Mutating a nanobody against a Chitinophaga DUF4878 protein

The target is a DUF4878 domain-containing protein from Chitinophaga.

Target sequence: MKYLILFCFTLLVTNCDAQTSPVNVVKEYLSAIDSFDYVKAKKLLILNDNNLKSLQNIKKASDSMTPSKRAKYLSNKKVYHFKEEKVSAETAKIIATNNQGDFTVAIVFNLKKVGNKWLINDYTSDI

Starting nanobody, numbered sequentially along the chain: QVQLVESGGGLVQAGGSLRLSCAASGITFNYLSMAWYRQDPGKQRALVARIRSFIGIAYDDSVKGRFTISRDNAKNTVHLQMNSLKPEDTAVYYCNADLANSDEEYWGQGTQVTVSS

Predicted complex (target, then binder):
């Protein structure tokens, strides 16, 4: 038995999961936003005007937080549930839900495949 | 000082539409959320819709599909488009802001919405 086959599977799984799954792209985006990692968040977006403006506004708000609000935001670990509403070879619609006190927030992500990578084209909370 | 001013309330027949506006003065584009609350006579204020800088939009279940919250960052204004209005939507509606750079709560004075059958 050849070790090369086993190593290739391990390397492919770790590298491909981040780039070949629309659900994983959404998970990584929300994780990056929640941790103020806007360099990582930007890499997961299609760089259209709306996505860039939205990310700039999020960054501006996070940069201006009081220490109390920053600590509260970081300590509030968010748990998301994901549903693949529609997935094709070139497009995907992923619904992320999260409880915020008395309400459940639903975020609808629309993704496109660009080359061999899934990227977020837009997202909205109205369903 | 931060001020929130609601407008766009009034009297409308059932099935009609209203657009509420909340103009914020003394703040910048760095708010964490803005929201619309309603208050029924003798009750506590209840969330109707919230728009956040970080995580999407939330609606009360009774207004989903009928109401749309939106923001205009150029005018520092939040809107509530209220379609297919019902008599049970009658309430005083309040604008609320949660600012990144303040630990205080910010509220408008309210605008009356009355939906007649």
């Amino acid at each position: 038995m050849k070790y090369l086959i086993l190593f290739c599977f391990t390397l492919l799984v770790t590298n491909c999961d981040a780039q070949t799954s629309p659900v994983n792209v959404v998970k990584e985006y929300l994780s990056a936003i929640d941790s103020f990692d806007y360099v990582k968040a930007k890499k997961l977006l299609i760089l259209n005007d709306n996505n860039l403006k939205s990310l700039q506004n999020i960054k501006k708000a996070s940069d201006s937080m009081t220490p109390s609000k920053r600590a509260k935001y970081l300590s509030n670990k968010k748990v998301y549930h994901f549903k693949e509403e529609k997935v094709s070879a070139e497009t995907a619609k992923i619904i992320a839900t999260n409880n915020q006190g008395d309400f459940t927030v639903a975020i609808v992500f629309n993704l496109k495949k660009v080359g061999n990578k899934w990227l977020i084209n837009d997202y909205t909370s109205d369903i | 000082q931060v001020q929130l001013v609601e407008s766009g309330g009034g009297l409308v027949q059932a099935g009609g539409s209203l657009r509420l506006s909340c103009a914020a003065s003394g703040i910048t584009f760095n708010y964490l959320s803005m929201a619309w609350y309603r208050q029924d006579p003798g009750k506590q204020r209840a969330l109707v819709a919230r728009i956040r800088s970080f995580i999407g939009i939330a609606y009360d279940d009774s207004v989903k599909g009928r109401f749309t919250i939106s923001r205009d960052n150029a005018k520092n204004t939040v809107h509530l488009q209220m379609n297919s209005l019902k008599p049970e939507d009658t309430a005083v509606y309040y604008c609320n802001a949660d600012l990144a750079n303040s630990d205080e709560e910010y509220w408008g004075q309210g605008t009356q919405v009355t939906v007649s059958s």

Every structure described here, and every gain, loss or lack of change in binding, is computed rather than measured.

Step 1. Is the Y59E+S102Y variant worse at binding the target than the starting nanobody?

Prediction: Yes, it is worse, so the starting sequence remains the working design. Binder Y59 in CDR2 only grazes target F103 and D126, while S102 in CDR3 makes a backbone hydrogen bond to target K69. A glutamate near D126 could be repelled, but the variant has no reliable modelled pose, and either mutation may be responsible.

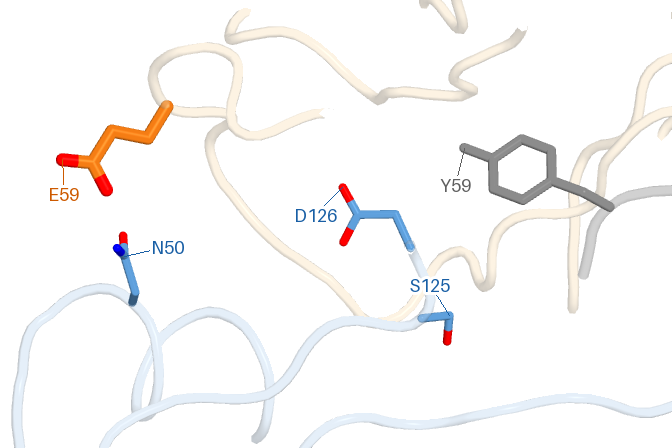
Y59E laid onto the earlier pose near target N50, S125 and D126, with the old side chain gray, the new one orange and target residues blue. Throughout, dashed lines are the polar contacts of just the one model drawn; only those that persist from model to model count as bonds in the text.

Step 2. Is D98N+D103G likely to hurt the interaction?

Prediction: Yes, it likely hurts a great deal. In the working design, CDR3 residue D98 forms a salt bridge with target K69, and D103 hydrogen-bonds to target T66. Asparagine lacks the charge and glycine has no side chain to accept a bond, which may explain why the variant cannot be placed with confidence.

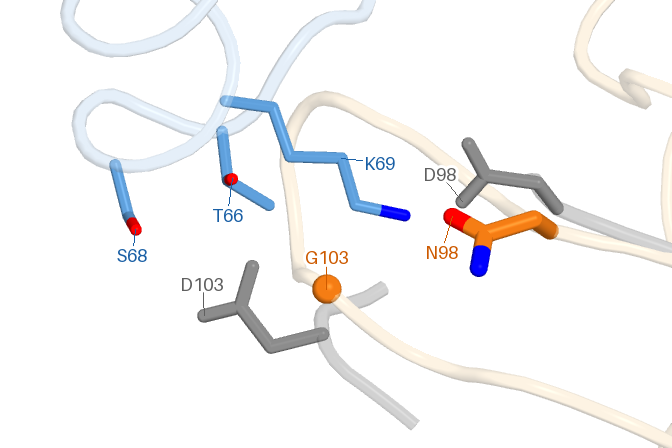
D98N+D103G laid onto the earlier pose, with target T66, S68 and K69.

Step 3. Is F29D+S53P an upgrade?

Prediction: No, more of a sidegrade, and it is not kept. Binder position 29 in CDR1 makes no consistent contact with either side chain. Binder S53 brushes target I58 and A61, and proline brushes only I58. Nearby, binder F54 trades target F36, S62 and M65 for S54 and N57, and binder L32 gains target Y73, so gains and losses may cancel.

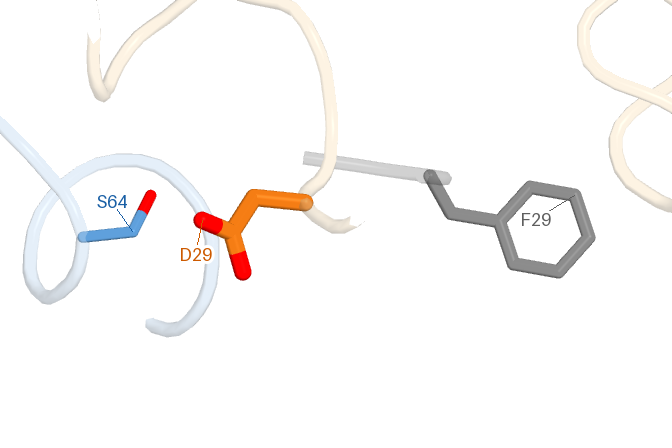
F29D near target S64, with the old binder laid onto the new pose.

Step 4. How would binding shift if the binder took on N30Q+D98Y?

Prediction: It would likely weaken sharply. Binder N30 in CDR1 rests against target K60, and D98 pairs with target K69. No dependable pose emerges for the variant. As in step 2, losing the charge at position 98 is a plausible cause, though it is not tested alone.

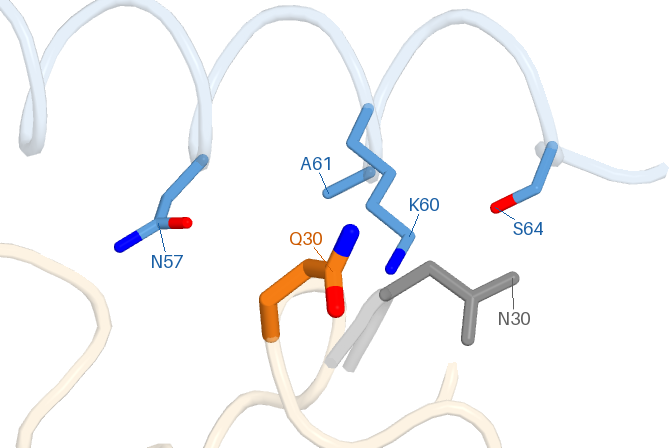
N30Q laid onto the earlier pose, with target N57, K60, A61 and S64.

Step 5. If you tried S102Y+D103M, what outcome would you anticipate?

Prediction: A large decline. Binder S102 and D103 hold the target loop at K69 and T66 through hydrogen bonds. Methionine is a poor substitute for aspartate as an acceptor, and tyrosine adds bulk next door. Either could unsettle CDR3, but the variant's placement is too uncertain to tell.

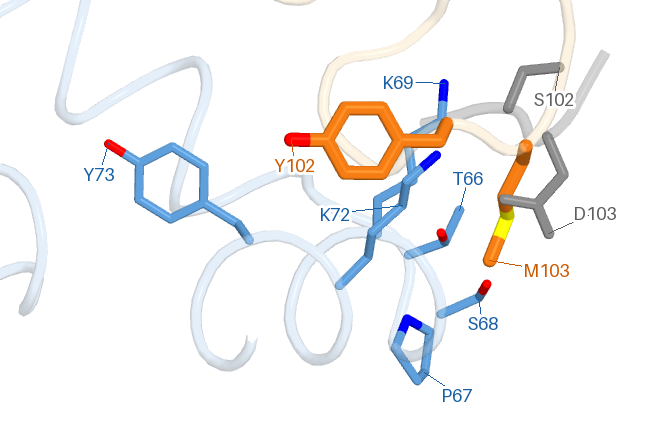
S102Y+D103M laid onto the earlier pose, with target T66, P67, S68, K69, K72 and Y73.

Step 6. Is it true that Y59H+L99W would leave binding unaffected?

Prediction: No, binding would drop steeply. Binder Y59 has only glancing contacts, while L99 in CDR3 makes a backbone hydrogen bond to target K69. Tryptophan could make that bond in principle, but its large ring may displace the loop. There is no trustworthy pose to confirm this.

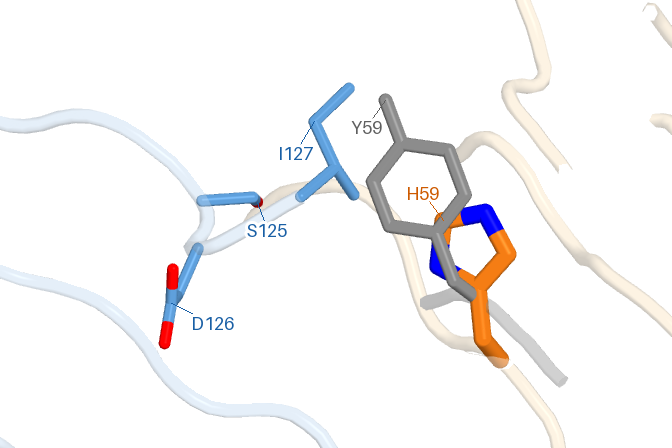
Y59H with target S125, D126 and I127.

Step 7. Is the I57S+D98G variant worse at binding than the working design?

Prediction: Yes, far worse. Binder I57 in CDR2 lies against target S125, and serine offers less surface for that contact. Glycine at 98 cannot form the salt bridge to target K69. Three different replacements of D98 have now accompanied large losses and uncertain poses, suggesting that the aspartate matters, although each comes with a second mutation.

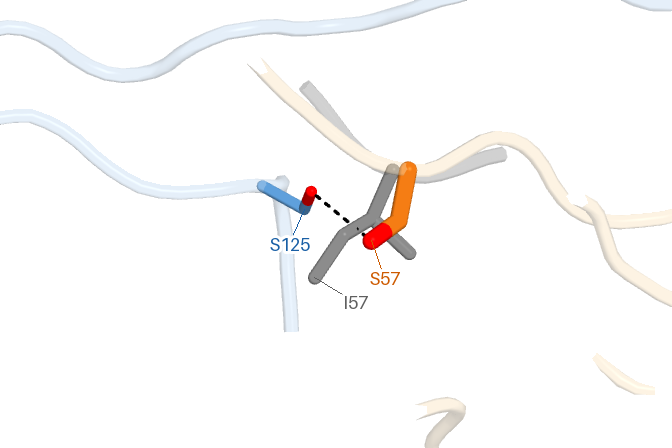
I57S with target S125.

Step 8. Would you expect A100Y+N101Y to hurt the interaction?

Prediction: Yes, it likely does. Binder A100 in CDR3 nestles against target A61, S64 and M65 at the end of a helix, and its backbone bonds to that of target T66. Binder N101 skims target S64 and T66. Two aromatic rings may be too much for this close approach, though the variant's contacts are unresolved.

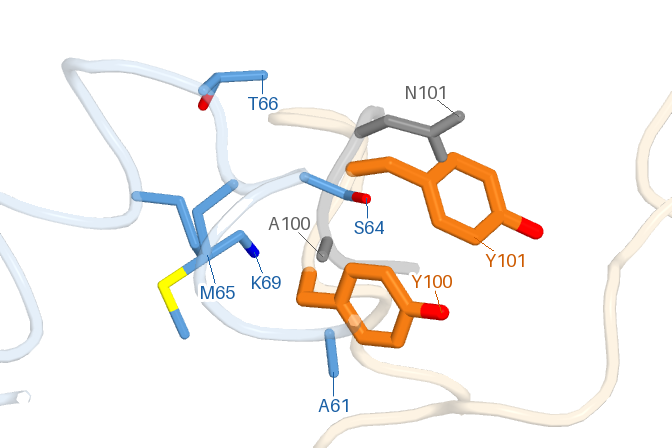
A100Y+N101Y with target A61, S64, M65, T66 and K69.

Step 9. Is L32R+S53T an upgrade?

Prediction: No, a downgrade. Binder L32 in CDR1 makes a nonpolar contact with target M65, and S53 sits loosely by target I58 and A61. Arginine would bring a charge to the methionine and lie near the positive target K69. That looks more disruptive than threonine, but without a settled pose the cause stays open.

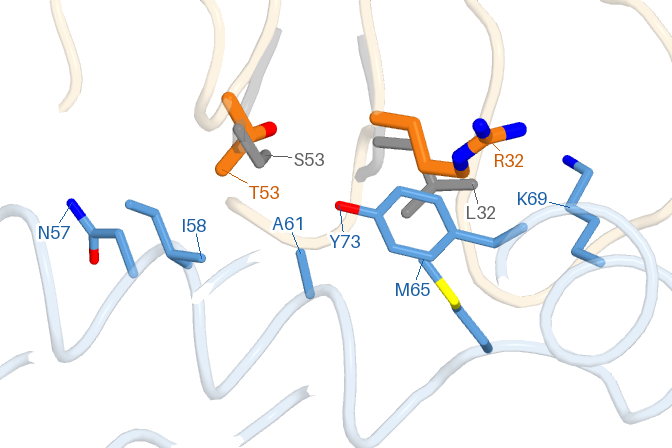
L32R+S53T with target N57, I58, A61, M65, K69 and Y73.

Step 10. How would binding shift with S102Y+D103Y?

Prediction: It would likely weaken greatly. The original residues hydrogen-bond to target K69 and T66, whereas the variant finds no convincing pose. Glycine, methionine and tyrosine at binder position 103 all appear in large declines, which points to a need for aspartate. S102Y, present in three weaker variants, may also contribute.

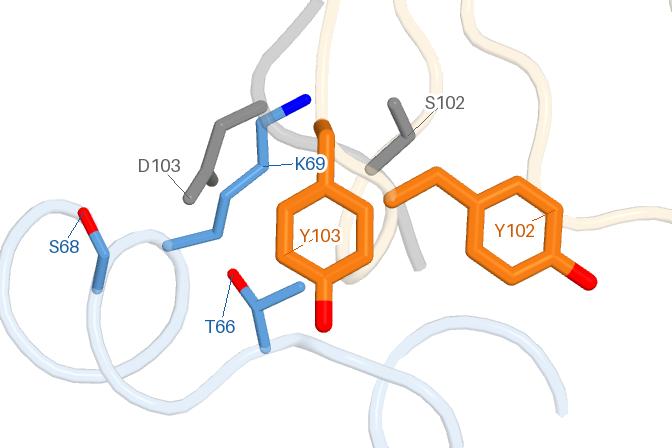
S102Y+D103Y laid onto the earlier pose, with target T66, S68 and K69.

Step 11. What outcome would you anticipate from S53V+I55Y?

Prediction: An improvement, and this becomes the working design. In CDR2, V53 now sits firmly against target I58 and A61, a nonpolar helix surface that serine only brushed. Binder position 55 exchanges packing on target I107 for a hydrogen bond to target Y73, while binder F54 loses target F36. Better hydrophobic cover and the new polar contact may both help.

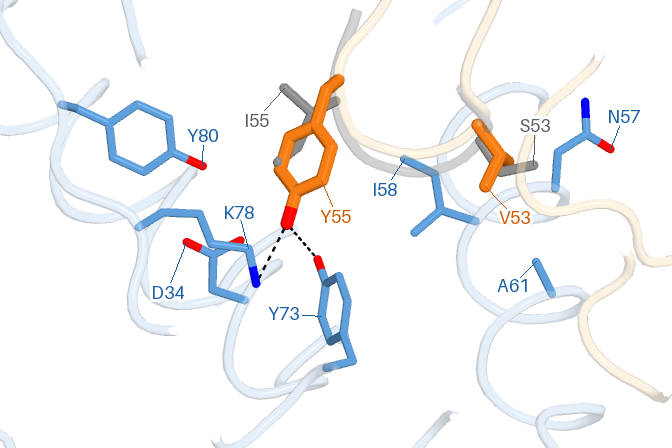
S53V+I55Y with target D34, N57, I58, A61, Y73, K78 and Y80.

Step 12. Is it true that N30V+A58G would leave binding unaffected?

Prediction: No, binding would rise, and both mutations are carried forward. Where binder N30 meets only target K60, valine also covers A61 and S64, suggesting that a compact nonpolar group suits this helix face. Binder position 58 in CDR2 shifts a faint contact from target V105 to F103, and binder F54 regains target F36. Valine offers the clearer explanation, but its effect is not isolated.

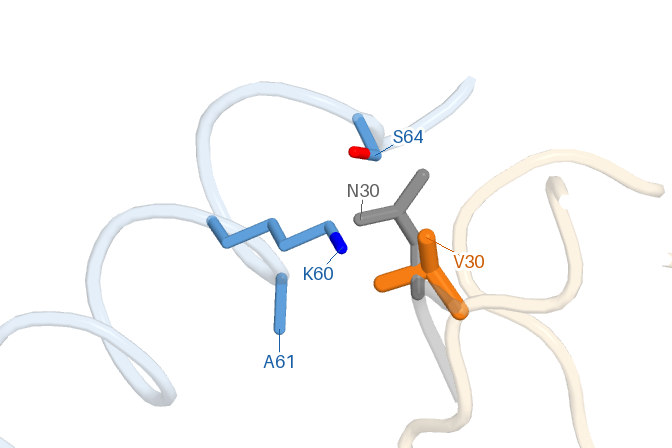
N30V with target K60, A61 and S64.

Step 13. Is the F54I+A100L variant worse at binding than the working design?

Prediction: Yes, far worse. Binder F54 fills a largely hydrophobic patch of target I33, F36, I58, S62, M65 and Y73, of which isoleucine reaches only I58. Binder L100 keeps the backbone bond to target T66 but loses S64. In CDR1, V30 also loses target K60 and A61, and L32 loses target M65. An underfilled patch or crowding by leucine could account for the decline.

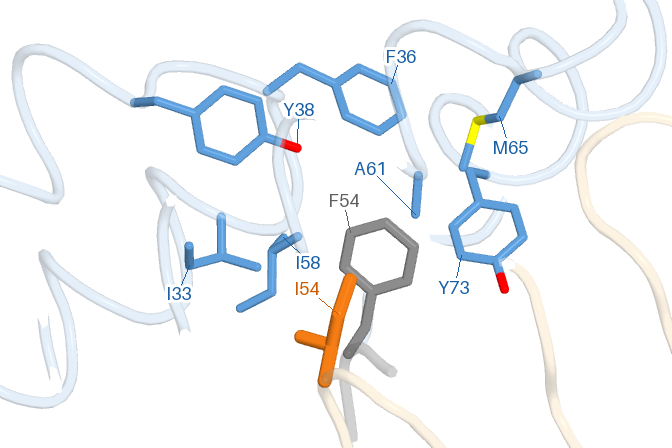
F54I with target I33, F36, Y38, I58, A61, M65 and Y73.

Step 14. Is R52Y+S102Q likely to hurt the interaction?

Prediction: No, it should help, and both mutations join the working design. Binder position 52 in CDR2 gives up a hydrogen bond and packing with target Q100 to lie against target V105, a nonpolar strand residue that plausibly suits a ring. Binder Q102 preserves the backbone bond to target K69. Elsewhere, binder I57 gains a backbone bond with target A106 and binder L32 reaches K69, while binder F54 loses target F36 and Y55 loses a hydrogen bond to target D34. Closer pairing with the strand may outweigh those losses.

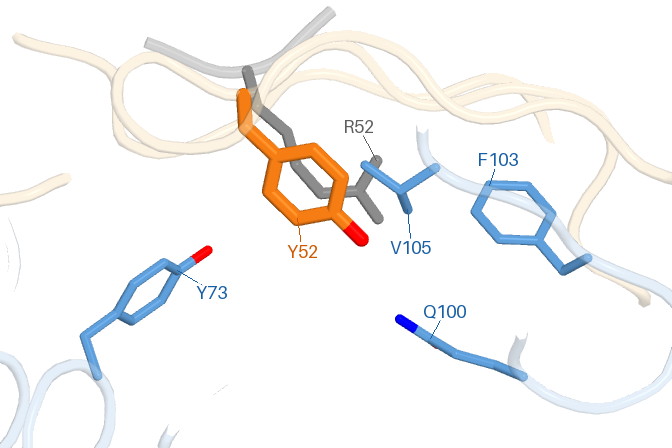
R52Y with target Y73, Q100, F103 and V105.

Step 15. Is Y52N+A100L an upgrade?

Prediction: No, a severe downgrade. Asparagine at binder position 52 loses target V105 and finds no lasting partner. Binder L100 retains target A61 and the T66 backbone bond, but not S64 or M65. Binder V30 again comes away from the target helix, losing K60, A61 and S64, as though leucine were propping the surfaces apart.

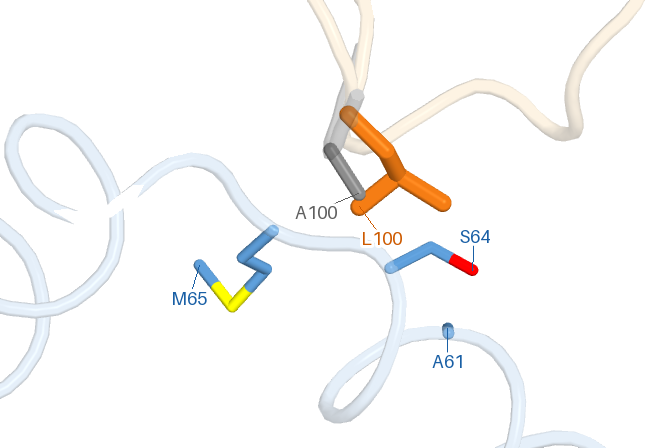
A100L with target A61, S64 and M65.

Step 16. How would binding shift if the binder took on Y55I+A100L?

Prediction: It would likely weaken. In the working design, Y55 lies against target Y73 and K78 and makes a backbone hydrogen bond to Y80. Isoleucine instead meets target L30, I107 and Y123, and new hydrogen bonds link binder G56 to target S125 and binder D61 to target T104. These apparently fail to compensate as binder L100 loses target S64 and V30 again loses its helix contacts.

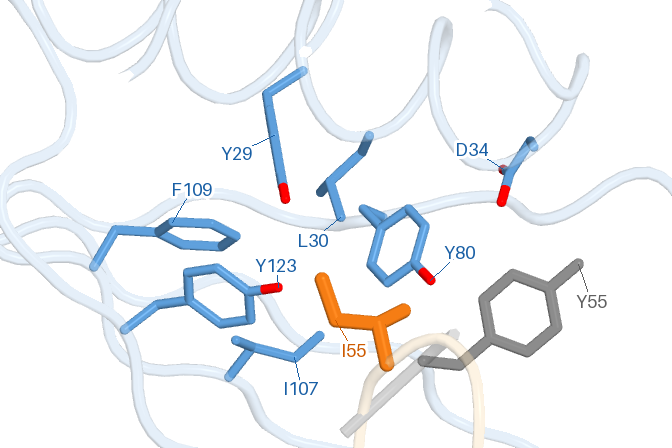
Y55I with target Y29, L30, D34, Y80, I107, F109 and Y123.

Step 17. If you tried F54I+Y55I, what would you anticipate?

Prediction: Essentially no change, and the working design stands. Binder I54 keeps target I58 and Y73 but loses S62 and M65, while I55 moves to target I107 and Y123. Binder D61 gains a hydrogen bond to target T104, but binder L32 loses target K69 and V53 loses target I58 and A61. Since the two isoleucines are tolerated together, A100L is the likeliest cause of the declines in steps 13 and 16, and probably contributes in step 15.

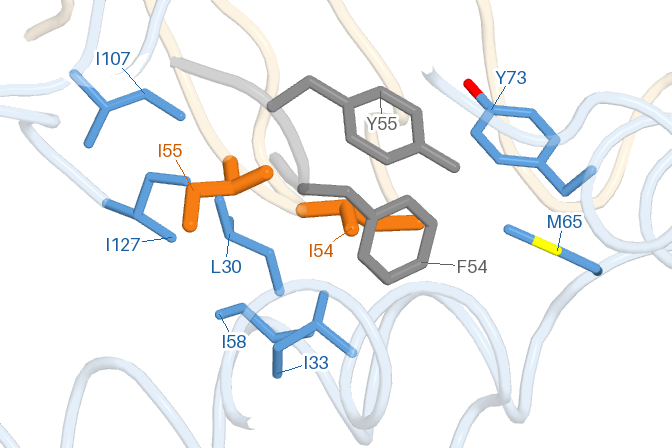
F54I+Y55I with target L30, I33, I58, M65, Y73, I107 and I127.

The best design overall comes from step 14. It carries N30V+R52Y+S53V+I55Y+A58G+S102Q and is predicted to bind far better than the starting nanobody, with a confidently modelled interface.

Final sequence: QVQLVESGGGLVQAGGSLRLSCAASGITFVYLSMAWYRQDPGKQRALVARIYVFYGIGYDDSVKGRFTISRDNAKNTVHLQMNSLKPEDTAVYYCNADLANQDEEYWGQGTQVTVSS

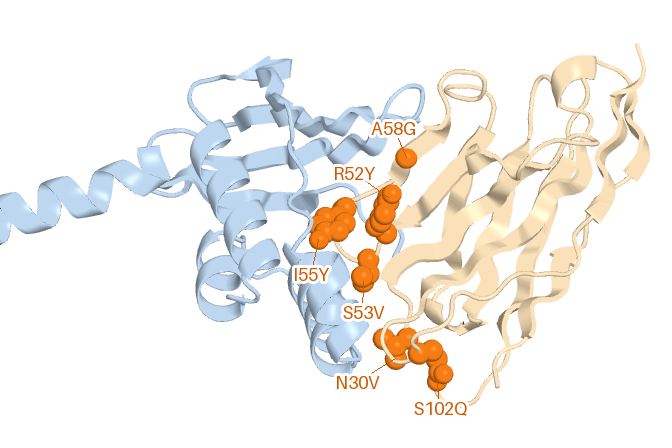
The final complex, with the target pale blue, the binder pale orange and side chains that differ from the start as orange spheres.

The predictions favor a binder whose CDR3 grips the target around T66 and K69. Aspartates at binder positions 98 and 103 supply a salt bridge and a hydrogen bond, and positions 99, 100 and 102 add backbone bonds. Position 100 appears to need a small side chain such as alanine, while 102 accepts serine or glutamine.

They also favor nonpolar cover along the target from I58 to M65, supplied by valines at binder positions 30 and 53, leucine at 32 and phenylalanine at 54. Binder Y55 reaches target Y73, K78 and Y80, although isoleucines at both 54 and 55 do about as well. Binder Y52 rests on target V105, beside backbone bonds from binder I57, Y59 and D61 to target A106, T104 and D102, and framework L47 covers target F103.

The changes the predictions most consistently disfavor are replacing binder D98 or D103 and enlarging A100. Tyrosine at 102, tryptophan at 99 and arginine at 32 are also best avoided, though each is seen only alongside another mutation.